# Tuning a two-helix minibinder against a viral A-type inclusion protein

Our starting design is a 69-residue minibinder with two helices, both lying against a mostly helical target, a protein from Chitinophagaceae annotated as a viral A-type inclusion protein.

Target sequence, possibly a single domain: MTKVLTLIVLLAVLTSCNNSATPVEHTKENNASIPRTLSDTLYREVMKGHDVGMAKIGELMRYQQLLRQKADSIGQTKTGDARKSVLDSVLEDLTQAEALMNQWMQEFEPDHAGSTEEEKTSFYLSEKEKIDTVNARILRSIEKAKGIAE

Starting binder: EERERLRRRFEMFKAFFQQMQQYRAMYNALEAAIGGGDPPRRAELARQFEQFLDRFLRFFEEFFAEEEE

A model of the two together, with the target as the first chain:
């Protein structure tokens, strides 16, 4: 039962990844006759910011598991209480950084950016600021984990 | 269009992230239900979650490696 359930979940994920292979023929078409607007540039910067954060999510989750295992192995000795407290604190930072990325993805609505260049620019500037803040939290939490992991 | 490609990429990442969160929630619920009274069962559950996480991470590593080119 468990092995069959695990296989089905993994197969669905792998199938989705395999089906996401996109034709990239049109990337060679550089339309130099139409200048890129500021809002288009900002949209690309927002999406790049999201990609940067997603590239680190795996590492963040690895540290969550590692630090959780370390905290569990220490138990409740007097000597281990201080180290377990530090581990738990960094675990919370990692978990909150992950949650911020999830929340940003759920709330990001490019269809609501507006219709004028000014409206779209304002929307994407705001979203860029949000994703940069999320990424800073992700990076800081990973750096803390590296500093206490062995 | 580039804009459409970036939007599909975002939606793909969002979907995979949501699937990972659902699996983690299931893992946490099973772990809590087992508690500390069944160490072999907890160890097996942890191993299964580790295997899922490894495959999830390999997907992201391969995806971003292709995007750098």

The binder's first helix runs from the target's D40 and R44, past M47, H50 and M105, to M61 and E98. Its second helix rests on the target's M54, M61 and R62.

Structures and outcomes here all come from computer prediction, and none is measured. Each step alters the baseline, the best design so far, and is compared with it.

## 1. Positions 13 and 21

Following F to T at position 13 and Q to N at position 21, the complex shows essentially unchanged predicted binding. The pose moves, but T13 still rests on the target's H50 and M54, suggesting that an aromatic ring is optional here. Position 21 stays marginal. Neither substitution is kept.

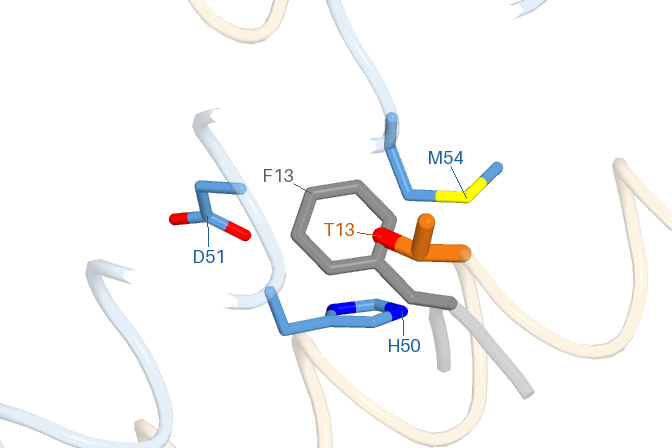
F to T at position 13 beside the target's H50, D51 and M54, with the old side chain gray, the new one orange and target residues blue. The close-ups each come from a single predicted structure, whose polar contacts are dashed; some don't hold up in repeat predictions, and the text doesn't count them.

## 2. Positions 7 and 54

The variant with R to A at position 7 and D to E at position 54 scores about the same in predicted affinity. Alanine gives up packing on the target's P110 and a salt bridge to D111, so these may be dispensable. E54 preserves the bridge to the target's R62. The baseline stands.

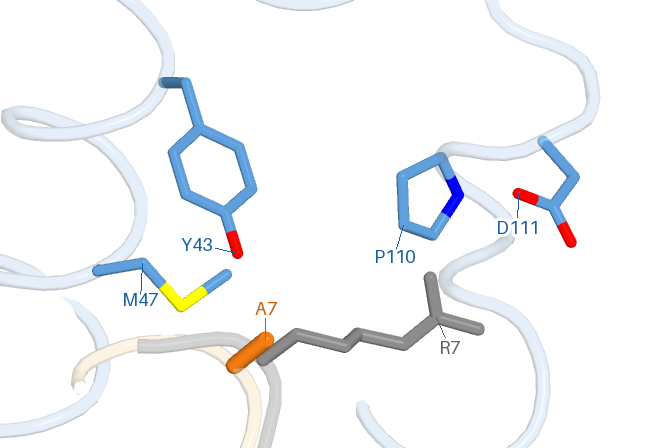
R to A at position 7, near the target's Y43, P110 and D111.

## 3. Positions 1 and 9

Swapping E to L at position 1 and R to K at position 9 yields a binder expected to grip about as firmly. Position 1 has no stable contact either way. Lysine loses arginine's packing on the target's D51 but keeps the salt bridge, so either positive residue seems to serve. Neither is adopted.

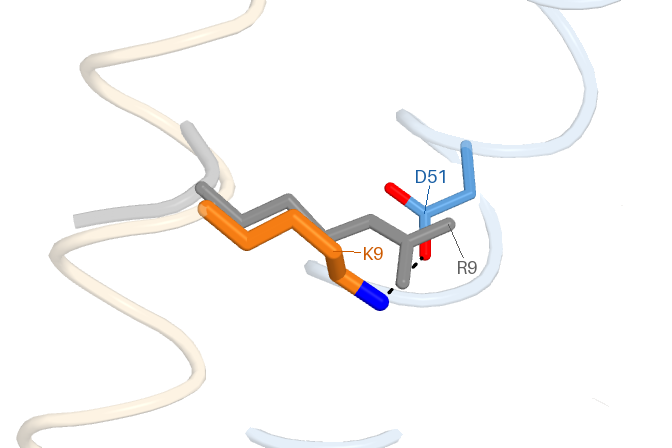
R to K at position 9, beside the target's D51.

## 4. Positions 10, 14 and 53

With F to Q at position 10, K to H at position 14 and L to I at position 53, predicted binding is far down. The variant cannot be placed reliably and is dropped. In the baseline, F10 nestles among the target's M47, H50, W104, M105 and F108, K14 hydrogen-bonds to M105's backbone, and L53 meets M61. Polar glutamine looks ill suited to F10's oily pocket, though any of the substitutions could contribute.

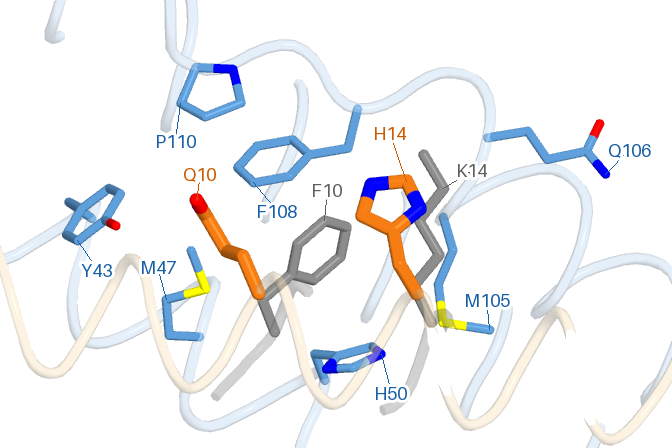
F to Q at position 10 and K to H at position 14, laid onto the earlier pose near the target's M47, H50, M105 and F108.

## 5. Positions 13 and 17

The predicted outcome of F to H at position 13 and F to M at position 17 is an improvement. H13 retains the target's H50 and M54. M17 keeps the old ring's partners, the target's M54, I57, E98, N102 and M105, and adds M61, perhaps because a flexible chain fits this surface better. The binder shifts, bringing its F49 and E50 onto the target's Q65. The pair shares the credit and enters the baseline.

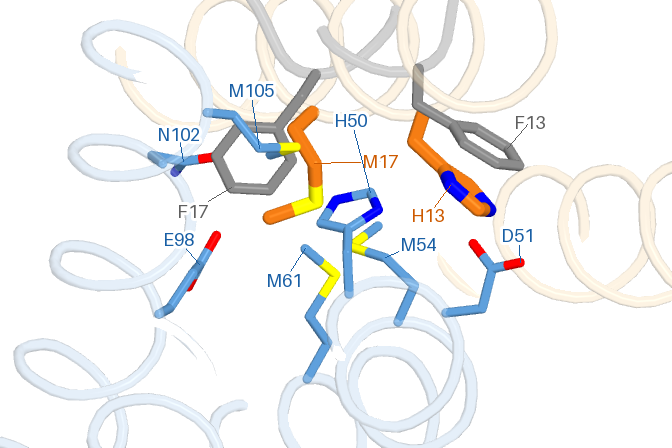
F to M at position 17 and F to H at position 13, among the target's H50, M54, M61 and M105.

## 6. Positions 9, 10 and 31

Following R to F at position 9, F to I at position 10 and E to T at position 31, predicted binding is severely impaired, with no trustworthy pose. The new side chains cannot form the salt bridges that R9 and E31 make to the target's D51 and R68. Isoleucine, though hydrophobic, may also fill F10's pocket poorly. The variant is discarded.

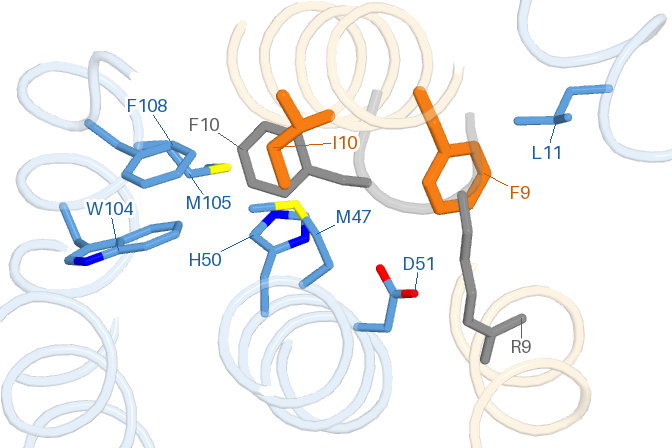
F to I at position 10 and R to F at position 9, near the target's M47, H50, D51 and W104.

## 7. Positions 1, 30 and 49

The variant with E to S at position 1, L to Q at position 30 and F to Y at position 49 gains predicted affinity. S1 loses a contact with the target's N31, position 30 stays off the interface, and Y49 leans on the target's Q65 as phenylalanine did. The binder's F59 newly meets the target's L11, but the contacts offer no clear explanation. All three are carried forward.

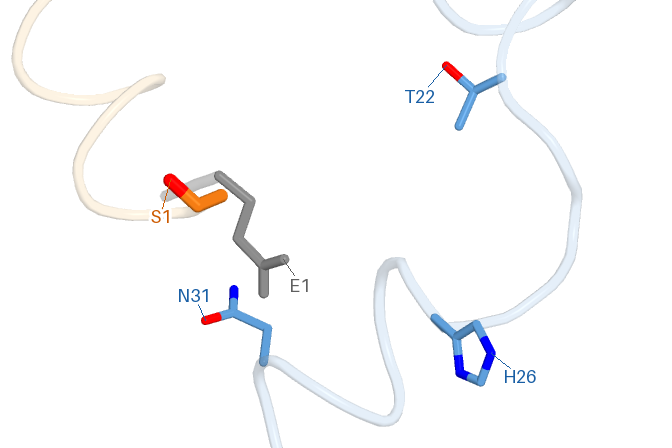
E to S at position 1, near the target's T22, H26 and N31.

## 8. Positions 7, 10, 28 and 49

Combining R to W at position 7, F to M at position 10, N to E at position 28 and Y to S at position 49 yields a binder expected to grip less firmly. W7 trades the salt bridge to the target's D111 for more packing, E28 loses a hydrogen bond to R68, and S49 makes one to Q65. M10 touches the same pocket residues as phenylalanine, but may fill the space less well. With the cause unresolved, the baseline stays.

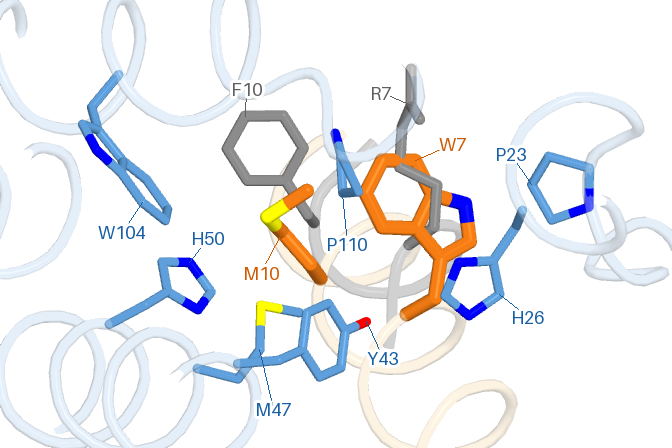
F to M at position 10 and R to W at position 7, near the target's M47, H50, W104 and P110.

## 9. Positions 10, 14 and 46

With F to L at position 10, K to Q at position 14 and A to S at position 46, predicted binding falls steeply. Q14 hydrogen-bonds to the backbone of the target's M105, and S46 to Q65 and Q69. L10, however, no longer reaches the target's M47 or W104. The new polar contacts may not make up for an underfilled pocket. Nothing is kept.

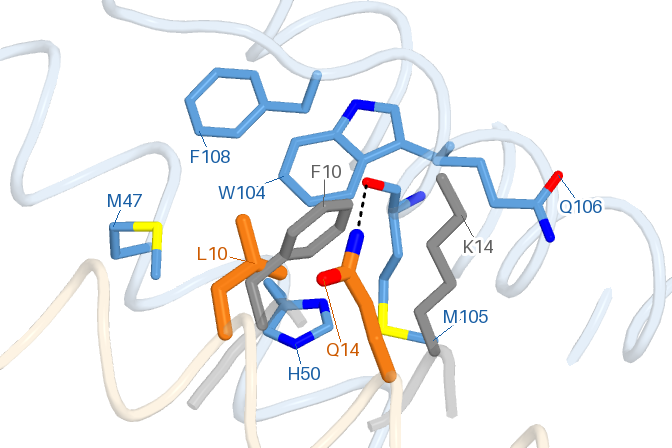
F to L at position 10 and K to Q at position 14, near the target's M47, W104, M105 and F108.

## 10. Positions 19, 53, 54 and 57

The predicted outcome of Q to G at position 19, L to F at position 53, D to S at position 54 and L to V at position 57 is stronger engagement. Position 19 stays off the interface, while the other three let go of the target's R62. F53 now spans the target's M61 and Q65, S54 hydrogen-bonds to Q65, and the smaller V57 stays on G58 and M61.

In the shifted pose, the binder's E50 gains a backbone hydrogen bond with the target's Q65 and a salt bridge to R68. This reseating of the second helix plausibly explains the gain, and the whole set joins the baseline.

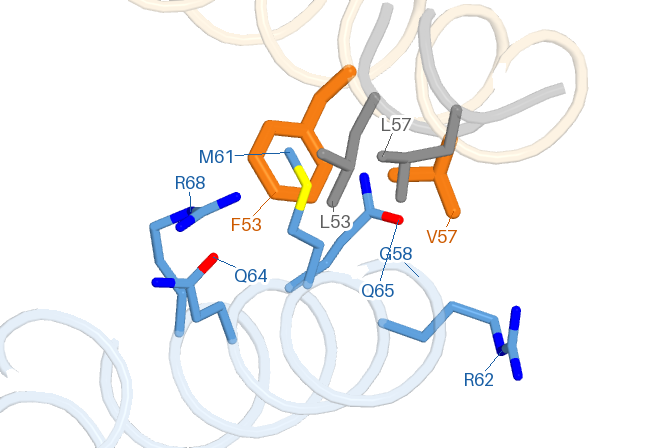
L to V at position 57 and L to F at position 53, beside the target's G58, M61, R62 and Q65.

## 11. Positions 21 and 56

Following Q to E at position 21 and F to Q at position 56, the complex shows much weaker predicted binding. E21 hydrogen-bonds to the target's N102, but puts negative charge near E98. Q56 abandons the hydrophobic contact with the target's M61, and the binder's E50 loses its bridge to R68. Either substitution could be costly, and both are dropped.

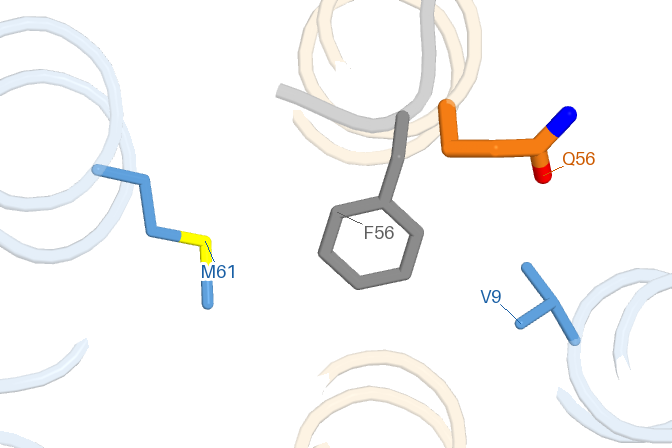
F to Q at position 56, with the target's V9 and M61.

## 12. Positions 6, 48, 53 and 60

The variant with L to F at position 6, Q to N at position 48, F to L at position 53 and F to V at position 60 suffers a large loss in predicted affinity. The bulkier F6 leaves the target's R44 for Y43 and K48, keeping M47. L53 swaps the target's Q65 for R62, and position 48 stays clear. V60 only grazes the target's M54 and loses I57, suggesting it is too short. The baseline holds.

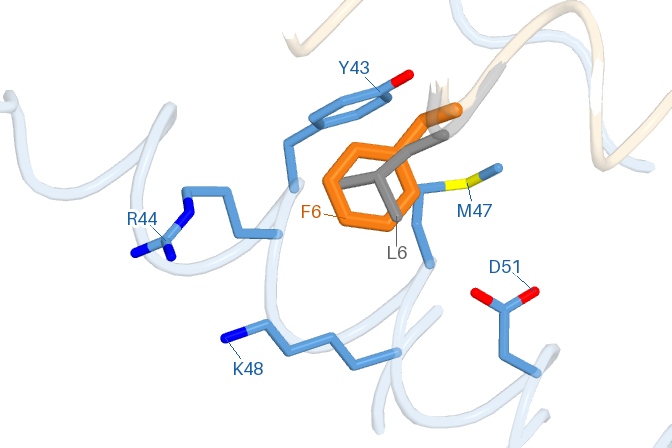
L to F at position 6, among the target's Y43, R44, M47 and K48.

## 13. Positions 3, 6 and 61

Changing R to E at position 3, L to V at position 6 and E to P at position 61 yields a binder expected to grip far less firmly. E3 loses the target's D40 and Y43, and V6 keeps M47 but not R44. P61 forfeits a salt bridge to the target's R62, and proline may also distort the second helix. None is retained.

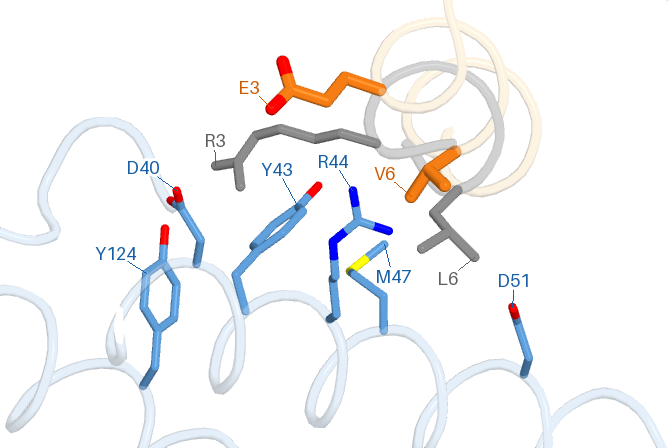
L to V at position 6 and R to E at position 3, near the target's D40, Y43, R44 and M47.

## 14. Positions 3 and 41

With R to D at position 3 and R to E at position 41, predicted binding is roughly flat. D3 replaces the bridge to the target's D40 with bridges to K28 and R44, still touching Y43. Position 41 has no lasting contact. Negative charge at position 3 thus seems tolerable, and is unlikely to explain step 13 alone. The baseline is unchanged.

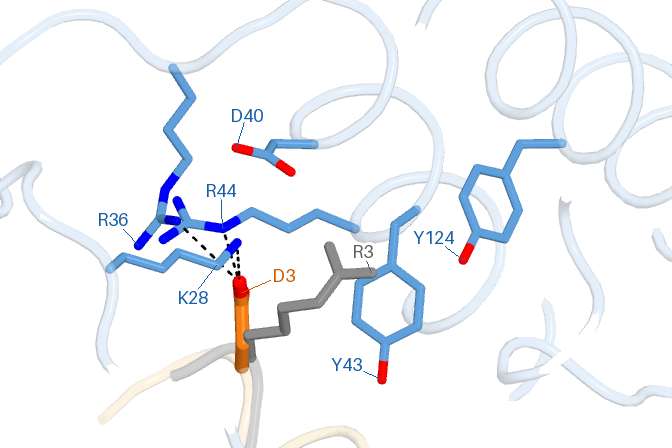
R to D at position 3, among the target's K28, D40, Y43 and R44.

## 15. Positions 12 and 51

The predicted outcome of M to F at position 12 and Q to F at position 51 is a large loss. Neither original residue holds the target. F12 now meets the target's A12, while F51 finds no partner. The pose shifts, and the binder's E50 loses a hydrogen bond to the target's Q65 and its bridge to R68, a possible indirect cost. Both are set aside.

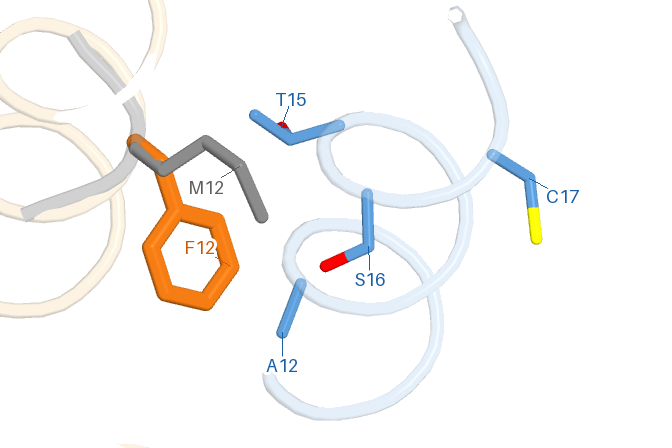
M to F at position 12, near the target's A12, T15, S16 and C17.

## 16. Positions 3, 21, 24 and 60

Following R to W at position 3, Q to L at position 21, R to W at position 24 and F to L at position 60, predicted binding is greatly impaired. W3, L21 and W24 all find packing partners, but the salt bridges to the target's D40 and E98 disappear. L60 loses the target's M54 and I57, and the binder's E50 again loses R68. The added hydrophobic contacts apparently cannot offset this, so the variant is dropped.

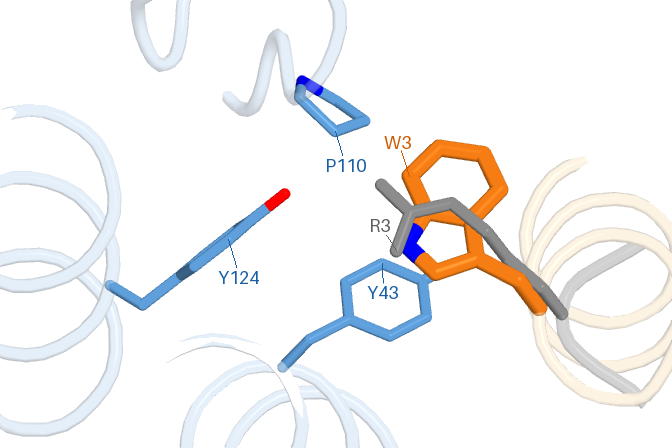
R to W at position 3, with the old binder laid onto the new pose, near the target's Y43, P110 and Y124.

## 17. Positions 1, 11 and 50

The variant with S to T at position 1, E to Q at position 11 and E to L at position 50 scores far lower in predicted affinity. Positions 1 and 11 have little or no contact before or after. L50 rests on the target's Q65 but loses glutamate's hydrogen bonds there and its salt bridge to R68, making it the likeliest cause. The baseline remains.

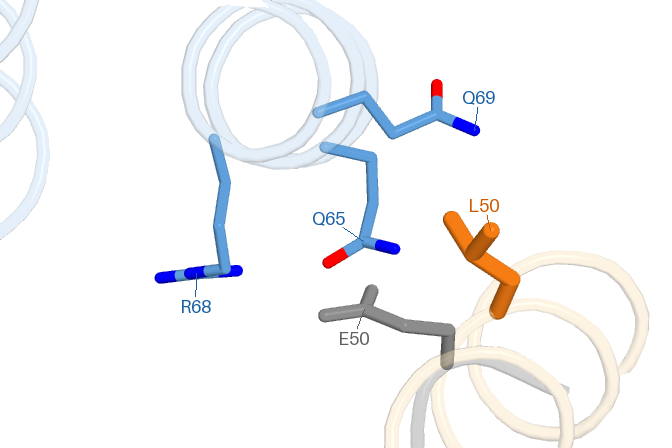
E to L at position 50, beside the target's Q65, R68 and Q69.

## 18. Positions 13, 53 and 57

Introducing H to M at position 13, F to L at position 53 and V to I at position 57 yields a binder expected to grip less firmly. M13 keeps the target's H50 and M54, L53 loses M61, and the larger I57 picks up R62. The binder's E50 loses its bridge to the target's R68, suggesting that the reseating in step 10 is partly undone. These are not kept.

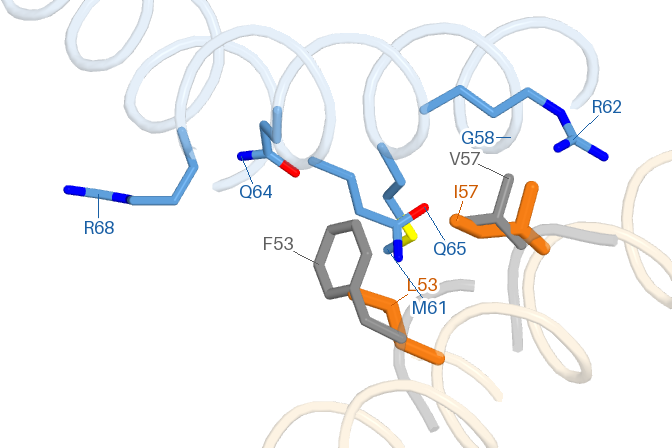
V to I at position 57 and F to L at position 53, near the target's M61, R62, Q65 and R68.

## The best design and what the target wants

The best design comes from step 10 and includes the substitutions from steps 5 and 7. Its modelled interface is confident, and its predicted binding is far better than the start's.

Final binder: SERERLRRRFEMHKAFMQGMQQYRAMYNAQEAAIGGGDPPRRAELARQYEQFFSRFVRFFEEFFAEEEE

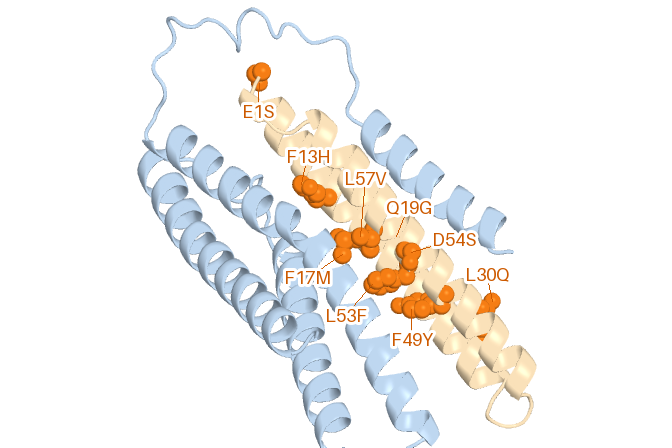
The final complex, with the target pale blue, the binder pale orange and side chains that differ from the start as orange spheres.

Because substitutions come in groups, each preference is an inference. On the first helix, the predictions favor phenylalanine at position 10, in the pocket formed by the target's M47, H50, W104, M105 and F108. Every variant replacing it fares worse. They also favor leucine at position 6, histidine at position 13 and flexible methionine at position 17, with positive residues at positions 9 and 24 facing the target's D51 and E98. Positions 3 and 7 appear more forgiving.

On the second helix, they favor phenylalanines at positions 53, 56 and 60 and a compact valine at position 57, covering the target's M54, I57, G58 and M61. Polar residues complete the site: the binder's E50 and S54 hold the target's Q65, while its E50 and E61 pair with R68 and R62.

The predictions argue against shrinking the interface phenylalanines, putting proline in the second helix, or adding aromatic bulk at positions 12 and 51. Trading the charged side chain at position 24 or 50 for a hydrophobic one also looks unfavorable, even when the replacement packs against the target.